# Reshaping a minibinder against pathogenesis-related protein 1

This site on pathogenesis-related protein 1, a defense-associated protein of flowering plants, posed a mixed chemical problem. It combined a strand, helices and loops, with greasy side chains lying close to charged ones. Covering such a surface means displacing water from polar groups as well as apolar ones, so both shape and chemistry have to fit.

Target sequence: MFAVLVGALVLPSKAQDSPQDFVNAHNQARSAVGVGPIQWDERVAAYARSYANQRRGDCRLVHSGGPYGENLAWGSGDLSGVRAVNMWVNEKANYNYALNTCNGVCGHYTQVVWRKSVRLGCAKVRCNNGGTIIVCSYDPPGNFNNEKPY

Starting 68-residue minibinder: EEEVEEVTEEEDPELWARIRAIFEELFKGDPGPESPLLMLRLDDGSVYEFYAYRENGEIKLYVYRVRR

The predicted pose of the binder on its target:
């Protein structure tokens, strides 16, 4: 129910690519597992934006190698920011919390719900080849081996 | 909530060939530890999600058809 209170107001279903859209999608998943909210940080977002722009020419999904945790997503046409976050969160089905193990790919989900990551910045660009790349960066980075995300 | 159904290479080899080509282009030269979940929308409006990761030196690819 998106109309809780205070918000009975809905926002549009427009592009779903705003900073608040990214934050809300993250915080829905974090709240579901009892993790405190992540907040938008413009310095982290500027990093993500700069990196996404570097990939505009070809949409190649190469991690930036920078100081933040990082989730990437790609769509062959438009891909909304909220859909990208939901695609990462759906990896929860591959994650076994009790054992802290992953069957397949789950590292994008574990980064979304990483308790110690408290600053988020994301960017979306449409590439020259028609695809879309979305970059989210996380500070501090998550996904350390042998540590549970929460 | 979307439902997804796995699509095997035997079921749709042309789709798999296209997805392999997309994966090679997107990750050219970089095996990466994990691929993100990727979305392919075809001209007929059908939507597929796929991802790959490297295991034992081999890329494993999973493809799902998204149903409404």
């Amino acid at each position: 129910m998106f109309a809780v209170l205070v918000g009975a107001l809905v926002l549009p279903s427009k592009a779903q690519d705003s900073p608040q859209d990214f934050v809300n999608a993250h915080n829905q998943a974090r709240s579901a597992v009892g993790v405190g909210p992540i907040q938008w940080d413009e310095r982290v977002a500027a990093y993500a934006r700069s990196y996404a722009n570097q990939r505009r020419g070809d949409c190649r999904l190469v991690h930036s190698g920078g100081p933040y945790g990082e989730n990437l997503a790609w769509g062959s046409g438009d891909l909304s920011g909220v859909r990208a976050v939901n695609m990462w969160v759906n990896e929860k089905a591959n994650y076994n919390y009790a054992l802290n193990t992953c069957n397949g790919v789950c590292g994008h989900y574990t980064q979304v719900v990483w308790r110690k990551s408290v600053r988020l910045g994301c960017a979306k660009v449409r590439c020259n080849n028609g695809g879309t790349i979305i970059v989210c960066s996380y500070d501090p980075p998550g996904n350390f081996n042998n540590e549970k995300p929460y | 909530e979307e439902e997804v159904e796995e699509v095997t290479e035997e079921e749709d080899p042309e789709l798999w060939a296209r997805i392999r080509a997309i994966f090679e282009e997107l990750f050219k030269g970089d095996p990466g530890p994990e691929s993100p979940l990727l979305m392919l929308r075809l001209d007929d409006g059908s939507v597929y999600e796929f991802y790959a990761y490297r295991e034992n030196g081999e890329i494993k690819l999973y493809v799902y058809r998204v149903r409404r």

Nothing here was measured: every structure and every effect on binding was computed.

In the starting model, the binder's second strand paired with the backbone of target W74 and S76. Its first helix lay against target C59, L61 and W74, and its third strand reached target R83, G104 and V105. A script chose the mutations, and each mutant was built from and compared with the best design so far, called the incumbent.

## L26E+F27Y+K28R+L40F

When it came to L26E+F27Y+K28R+L40F, predicted binding got far worse. Binder L26 had rested on target C59 and W74, F27 on target L61, and K28 near target R60, while L40 had only grazed target S76. The mutant could not be placed reliably, so its contacts were unknown. Putting a carboxylate on an apolar patch was a plausible cause, but no mutation was tested separately.

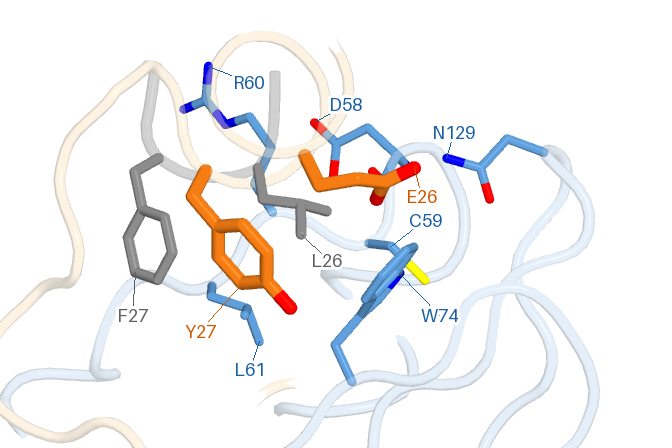
L26E+F27Y laid onto the earlier pose near target C59, R60, L61 and W74, with old side chains gray, new ones orange and target residues blue. These views use one predicted model apiece and draw its polar contacts as dashes; the text counts only contacts that most of the models share.

## E2G+L26P+F27L+K28Q

Against the target, E2G+L26P+F27L+K28Q made for a much worse predicted binder. Again, no trustworthy pose emerged. Glycine could not keep binder E2's salt bridge to target R83, and the other mutations altered side chains facing target C59, R60, L61 and W74. Proline, which lacks a backbone NH, may also have distorted the helix. The starting design remained the incumbent.

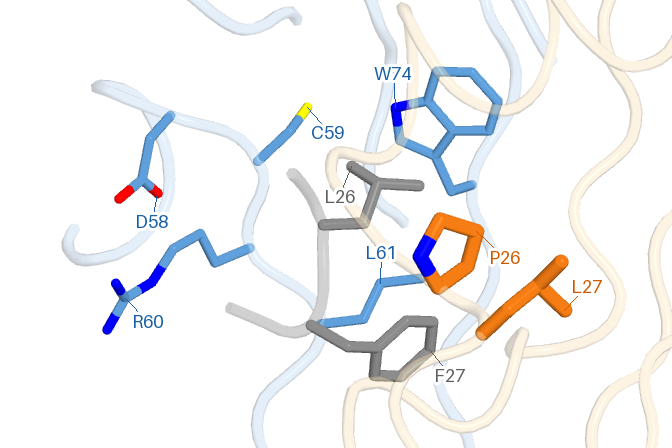
L26P+F27L laid onto the earlier pose beside target C59, R60, L61 and W74.

## L26M+L37A+Y62Q

Think of L26M+L37A+Y62Q as an upgrade to predicted binding. Binder M26 stayed against target W74, with a backbone hydrogen bond to target R60 replacing the one to L61. Binder A37 kept leucine's contact with target M87 and added backbone pairing with target L72 and W74. Binder Y62 had lacked a steady partner, whereas Q62 hydrogen-bonded to target N94 and the V105 backbone.

Elsewhere, binder Y51 gained a hydrogen bond to the target M87 backbone, and binder L38 left target L61. Better hydrogen bonding may have driven the gain, though the credit belonged to the set. All three mutations were carried forward.

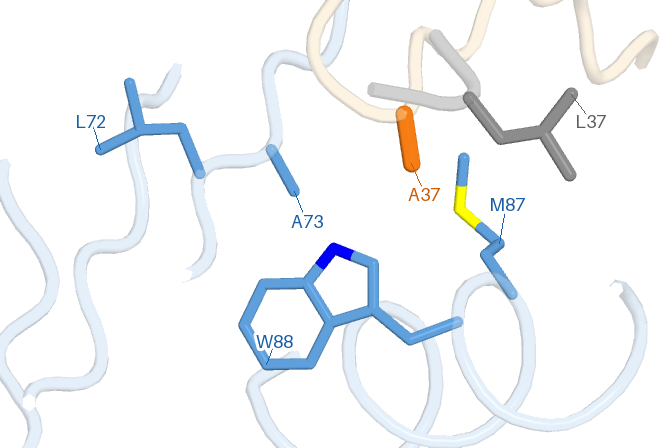
L37A beside target L72, A73, M87 and W88.

## V4L

For V4L, the predicted consequence was that binding held. In the binder's first strand, valine had just brushed target N90, and the longer leucine settled against it. Binder R68 also came near target R83, and those like charges may have offset the added contact. The incumbent kept V4.

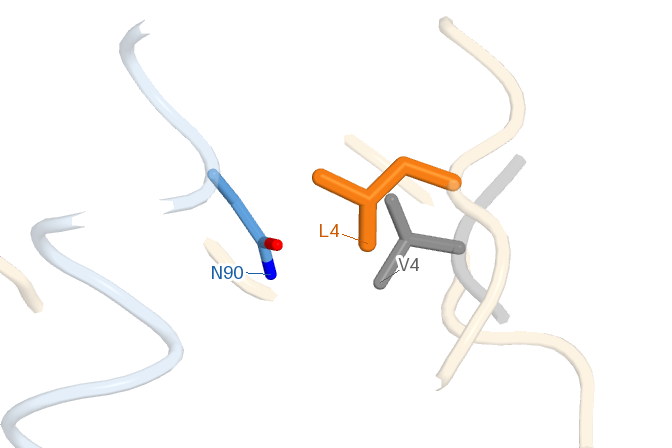
V4L beside target N90.

## E34D

E34D was binding-neutral in the prediction. In the second strand, binder E34 had touched target V105 and hydrogen-bonded to the backbone of target C106 and G107. The shorter aspartate lay against target H63 instead, and binder F50 lost contact with target W74. The contacts did not explain why these losses cost so little. E34 stayed.

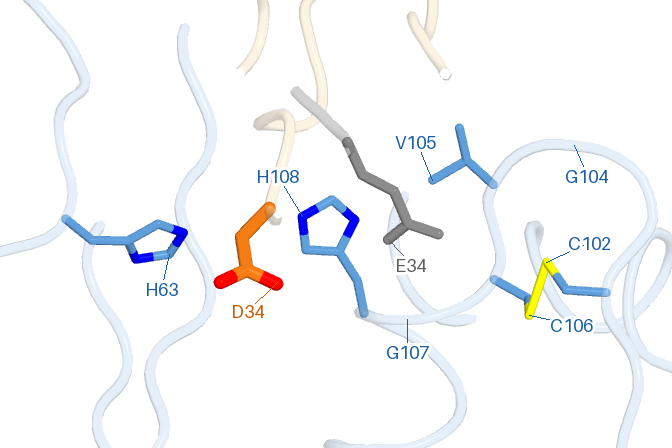
E34D with target H63, V105, C106, G107 and H108.

## G29N+D30E+L38G+M39L

Applied to the incumbent, G29N+D30E+L38G+M39L favored modelled binding. In the binder's loop, position 29 still had no steady partner, but the longer E30 reached target V62. In the second strand, L38 had leaned on target W74, whereas G38 hardly met it. Binder L39 preserved the backbone pairing and the contact with target L79, giving up methionine's contacts with target G75 and M87. Binder Y51 now settled onto that M87.

Removing a side chain may have eased crowding around target W74, although this mutant did not isolate that effect. All four mutations were kept.

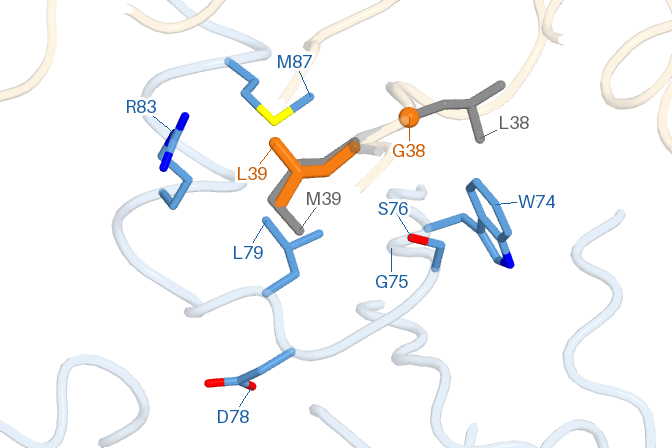
M39L+L38G with target W74, G75, S76, L79 and M87.

## E30S+G38E+R41V+E49D

When it came to E30S+G38E+R41V+E49D, computed binding got worse. Binder S30 no longer reached target V62. Binder V41 kept a backbone hydrogen bond to target S76 but lost arginine's bond to the target D78 backbone, while binder D49 retained the salt bridge to target R83. Binder E38 pressed a charged side chain against target L61 and W74, which probably carried a desolvation cost. The set was dropped.

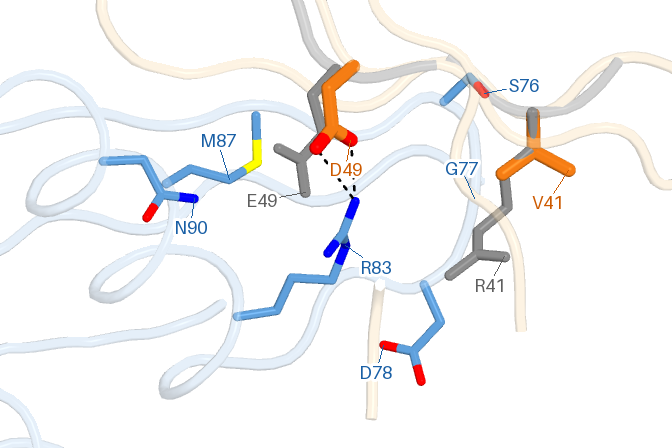
E49D+R41V with target S76, D78, R83 and M87.

## E49R

E49R made for a far worse binder in the model. From the third strand, binder E49 had formed a salt bridge with target R83 and touched target M87. Arginine still touched M87 and reached target N90, but the salt bridge vanished. As a lone mutation, it strongly suggested that this spot preferred a negative charge to a positive one. E49 stayed.

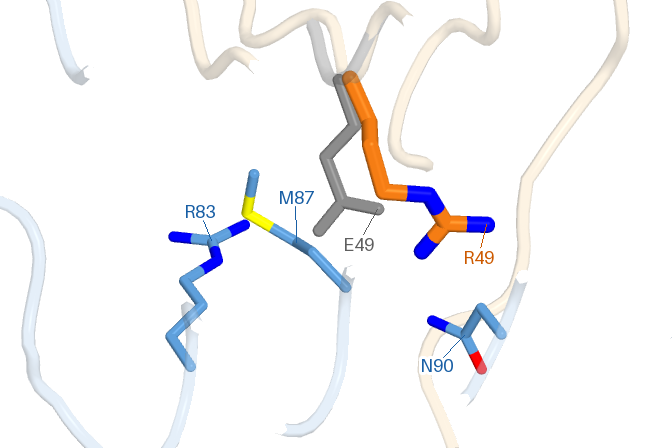
E49R with target R83, M87 and N90.

## S35L

Think of S35L as a neutral mutation for predicted binding. In the second strand, binder S35 had made a backbone hydrogen bond to target H108, which leucine merely skimmed. Target W74 gained binder L40 as a neighbor and lost binder I22, so the changes may have roughly balanced. The incumbent was unchanged.

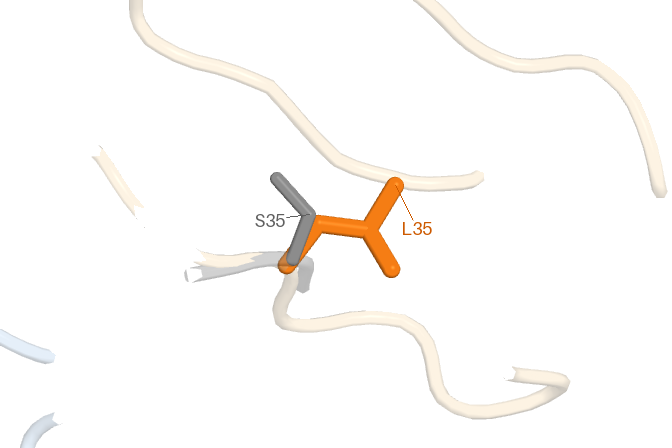
S35L, with no target residue close enough to be drawn.

## V4L on the updated incumbent

For V4L in this background, the predicted consequence was improved binding. Binder V4 had no steady contact here, and L4 only brushed target N90, which hardly explained the gain. Other contacts appeared farther away: binder M26, F27 and E34 met target C59, W74 and G107, respectively. The effect may have been an indirect shift in seating that depended on the surrounding sequence. V4L was carried forward.

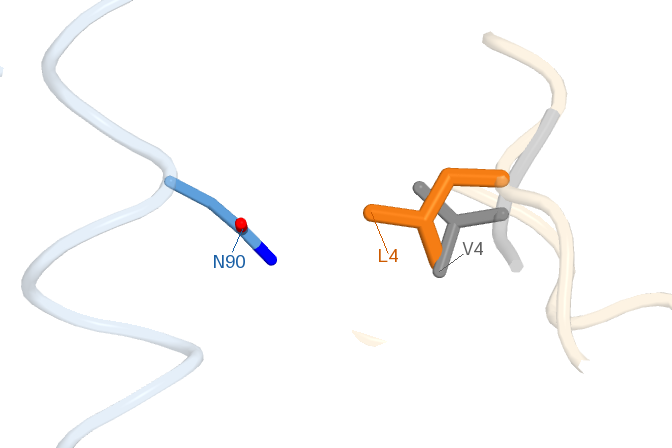
V4L on the updated incumbent, beside target N90.

## P36M

P36M was a large gain for predicted binding. In the second strand, binder P36 had touched target L61, L72 and A73, whereas methionine lay across target L61 and W74. Binder M26 gained contact with target L61 and a backbone hydrogen bond to target R60, and binder S35 met target V105. The distant contacts that had arrived with V4L disappeared.

A flexible apolar side chain probably fitted this patch better, and removing proline may also have relaxed the strand. This mutant became the incumbent.

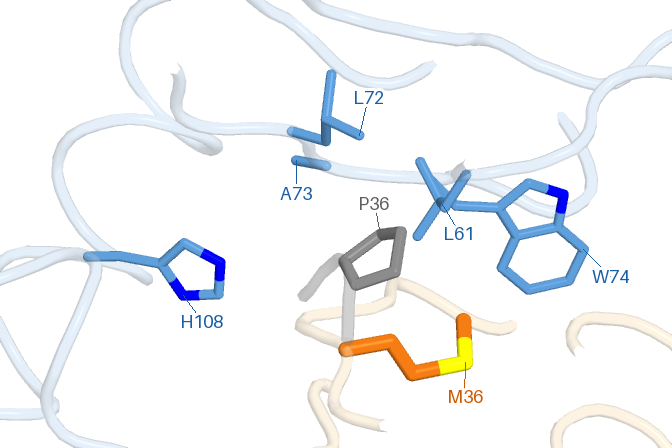
P36M with target L61, L72, A73 and W74.

## G38Y

Applied to the incumbent, G38Y strongly disfavored predicted binding. Where glycine had made little contact, tyrosine lay against target L61 and W74, but binder M36 and F50 both lost their hold on W74. The ring apparently displaced its own neighbors, suggesting that the space left by glycine had been useful. G38 stayed.

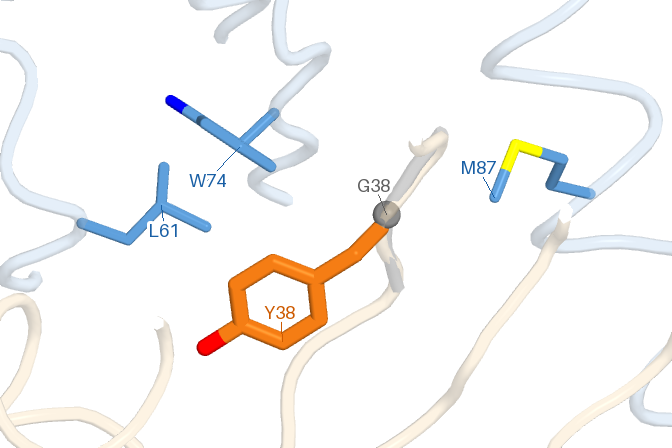
G38Y with target L61, W74 and M87.

## K28M+L39S+Q62M

With K28M+L39S+Q62M, expected binding got worse. Binder position 28 remained at the fringe of target R60. Binder S39 kept the strand pairing but lost leucine's packing against target L79 and R83. In the fourth strand, binder M62 traded glutamine's hydrogen bond to target N94 for contact with target G104 and V105. Either loss could have accounted for the decline, and the set was rejected.

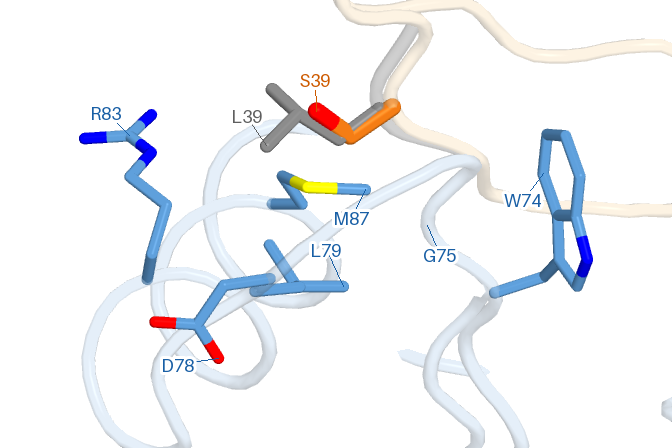
L39S with target W74, G75, L79 and R83.

## L40F+Y51Q+Y53R

Against the target, L40F+Y51Q+Y53R made for a weaker predicted binder. Binder F40 made fuller contact with target S76 than leucine had, and binder R53 kept tyrosine's contacts with target G104 and V105. Binder Y51 had covered target M87, E91 and V105 while hydrogen-bonding to the M87 backbone. Of those partners Q51 kept only V105, adding a bond to target N94. Losing the broad ring was a likely, though unisolated, cause. The incumbent stood.

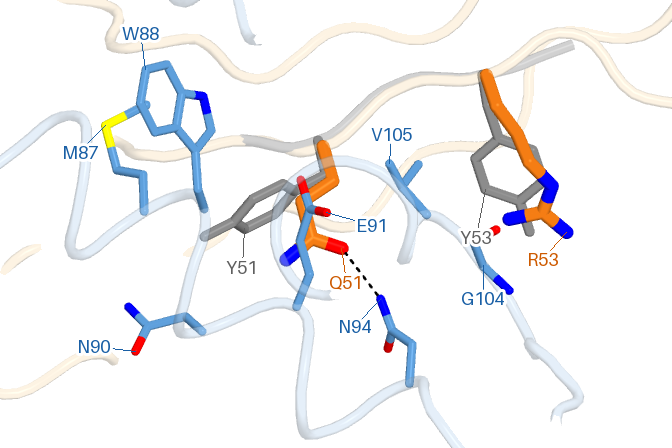
Y51Q+Y53R with target M87, E91, N94, G104 and V105.

## K28Q+E30F+F50Q+Q62Y

Think of K28Q+E30F+F50Q+Q62Y as a steep downgrade to modelled binding. Binder Q28 lost a marginal contact with target R60, while F30 still touched target V62. Binder F50 had rested on target W74, which Q50 scarcely reached, and binder Y62 met target G104 in place of the hydrogen bond to target N94. Binder M26 also lost its bond to target R60. Apolar and polar losses probably added up, and none of the mutations was kept.

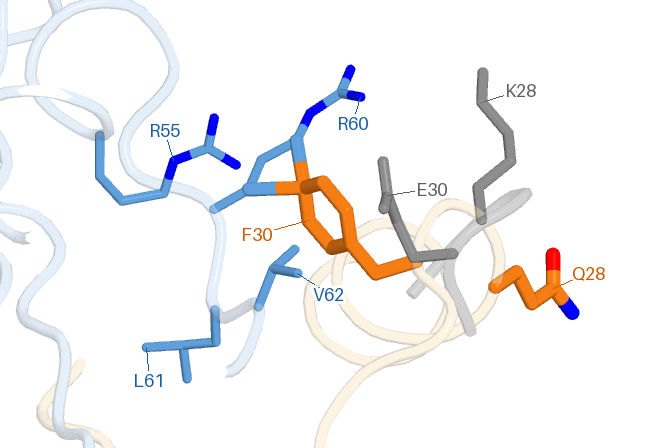
E30F+K28Q with target R55, R60, L61 and V62.

## E25D

For E25D, the computed consequence was that binding held. In the first helix, binder E25 had made both a backbone hydrogen bond and a salt bridge to target R60. Aspartate kept only the hydrogen bond. That salt bridge therefore seemed to contribute little, as often happens when water competes for the charges. E25 stayed.

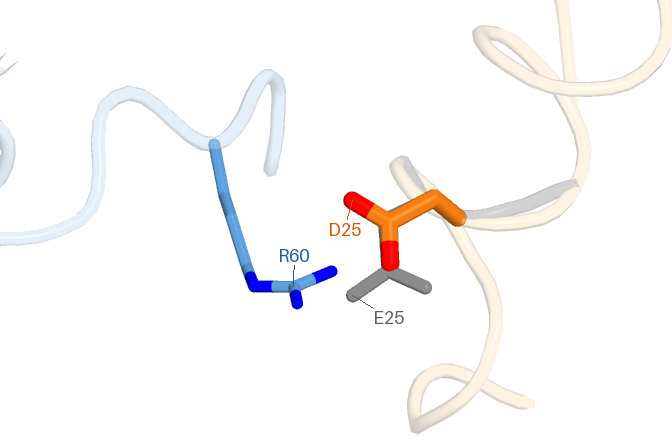
E25D beside target R60.

## G38W

G38W was a heavy loss for predicted binding. Unlike glycine, tryptophan made substantial contact with target W74, but binder I22, M36 and F50 all lost theirs. As with tyrosine, a bulky ring seemed to gain its own contact by breaking up the surrounding cluster. The mutant was discarded.

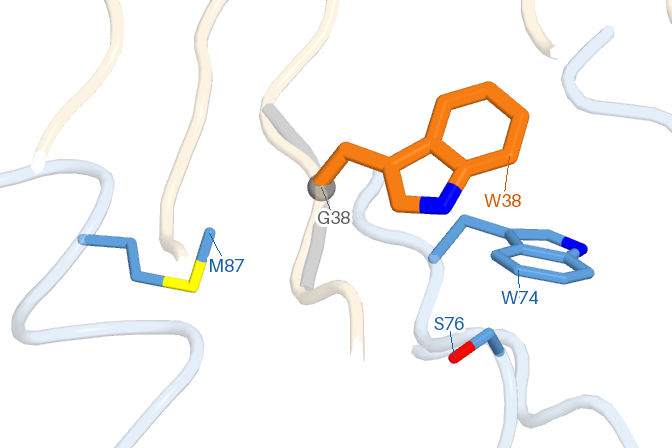
G38W with target W74, S76 and M87.

## G38V+A52L+Y53T

Applied to the incumbent, G38V+A52L+Y53T sharply disfavored computed binding. Binder V38 pressed on target W74, while binder I22 lost that contact and M26 stopped packing against target R60 and L61. Binder L52, like alanine, only grazed target V105, and T53 kept V105 but lost target G104. New contacts from binder P33, S35 and A37 did not compensate. Even valine may have crowded position 38, though the other mutations could have contributed. The incumbent stood.

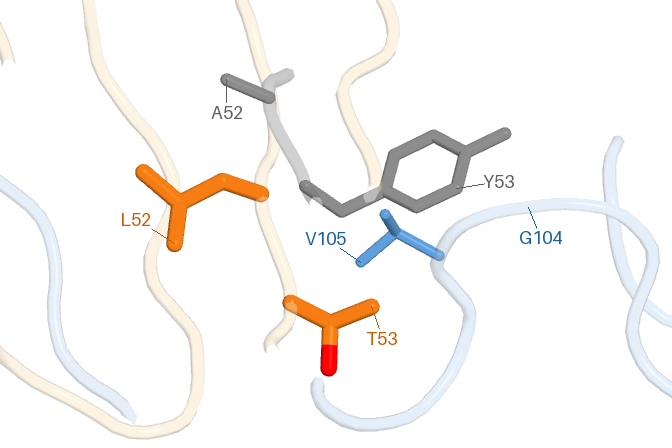
Y53T+A52L with target G104 and V105.

## E2F+A37L+L39P+E49D

When it came to E2F+A37L+L39P+E49D, predicted binding got much worse. Binder F2 lost the salt bridge to target R83, although D49 kept its own. Binder L37 touched target A73, M87 and W88 but lacked alanine's backbone pairing with target W74. Binder P39, having no NH to donate, also lost its pairing with W74 while keeping that with target S76. Disrupted strand pairing was a plausible explanation, and the set was dropped.

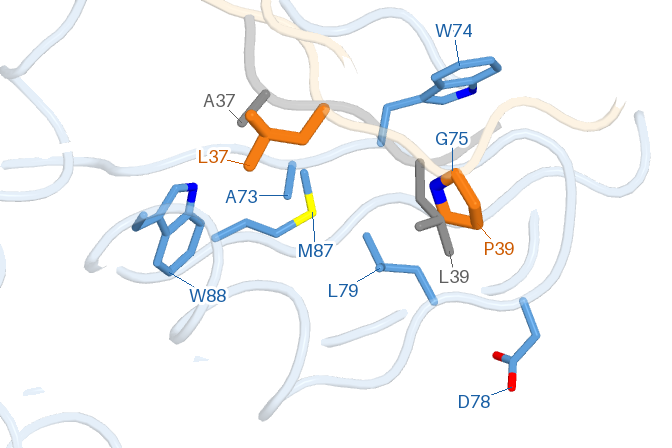
L39P+A37L with target A73, W74, G75, L79, M87 and W88.

## The resulting design

The best design overall was the incumbent established by P36M, carrying V4L+L26M+G29N+D30E+P36M+L37A+L38G+M39L+Y62Q. It was predicted to bind far better than the start, and its interface was modelled with confidence.

Final sequence: EEELEEVTEEEDPELWARIRAIFEEMFKNEPGPESMAGLLRLDDGSVYEFYAYRENGEIKLQVYRVRR

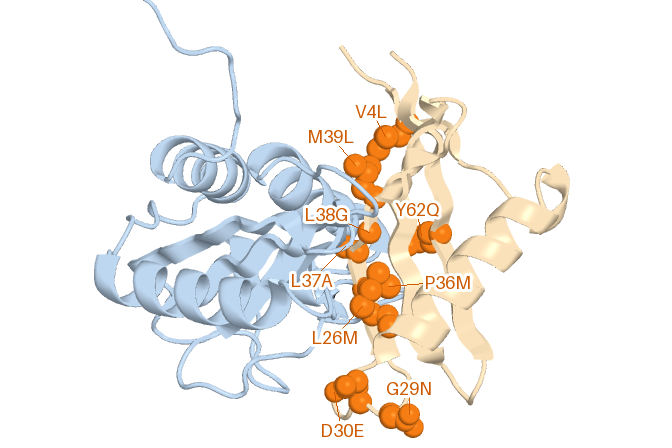
The whole final complex, with the target pale blue, the binder pale orange and side chains that differ from the start as orange spheres.

## What this target wanted from a binder

The predictions favored a binder strand paired with the backbone of target W74 and S76, using a small A37 and an apolar L39 that also covered target L79. Around target W74 and L61, they favored a hydrophobic cluster of binder I22, M26, F27, M36 and F50. Methionine at 36 gave the clearest individual gain, while glycine at 38 appeared to leave the cluster room to close.

Opposite target R83, the predictions favored an acid at binder position 49, with binder E2 supplying another salt bridge. Evidence from combined mutations also supported tyrosine at binder position 51 over target M87 and V105, and a hydrogen-bonding glutamine at 62 facing target N94. Binder positions 25, 34 and 35 tolerated the substitutions tried, and leucine at 4 helped in only one background.

The clearest things to avoid, on these predictions, were large rings at binder position 38 and charge reversal at 49. Proline at 26 or 39 and polar replacements at 26, 39, 50 or 51 also looked unfavorable, although each was tried only alongside other mutations.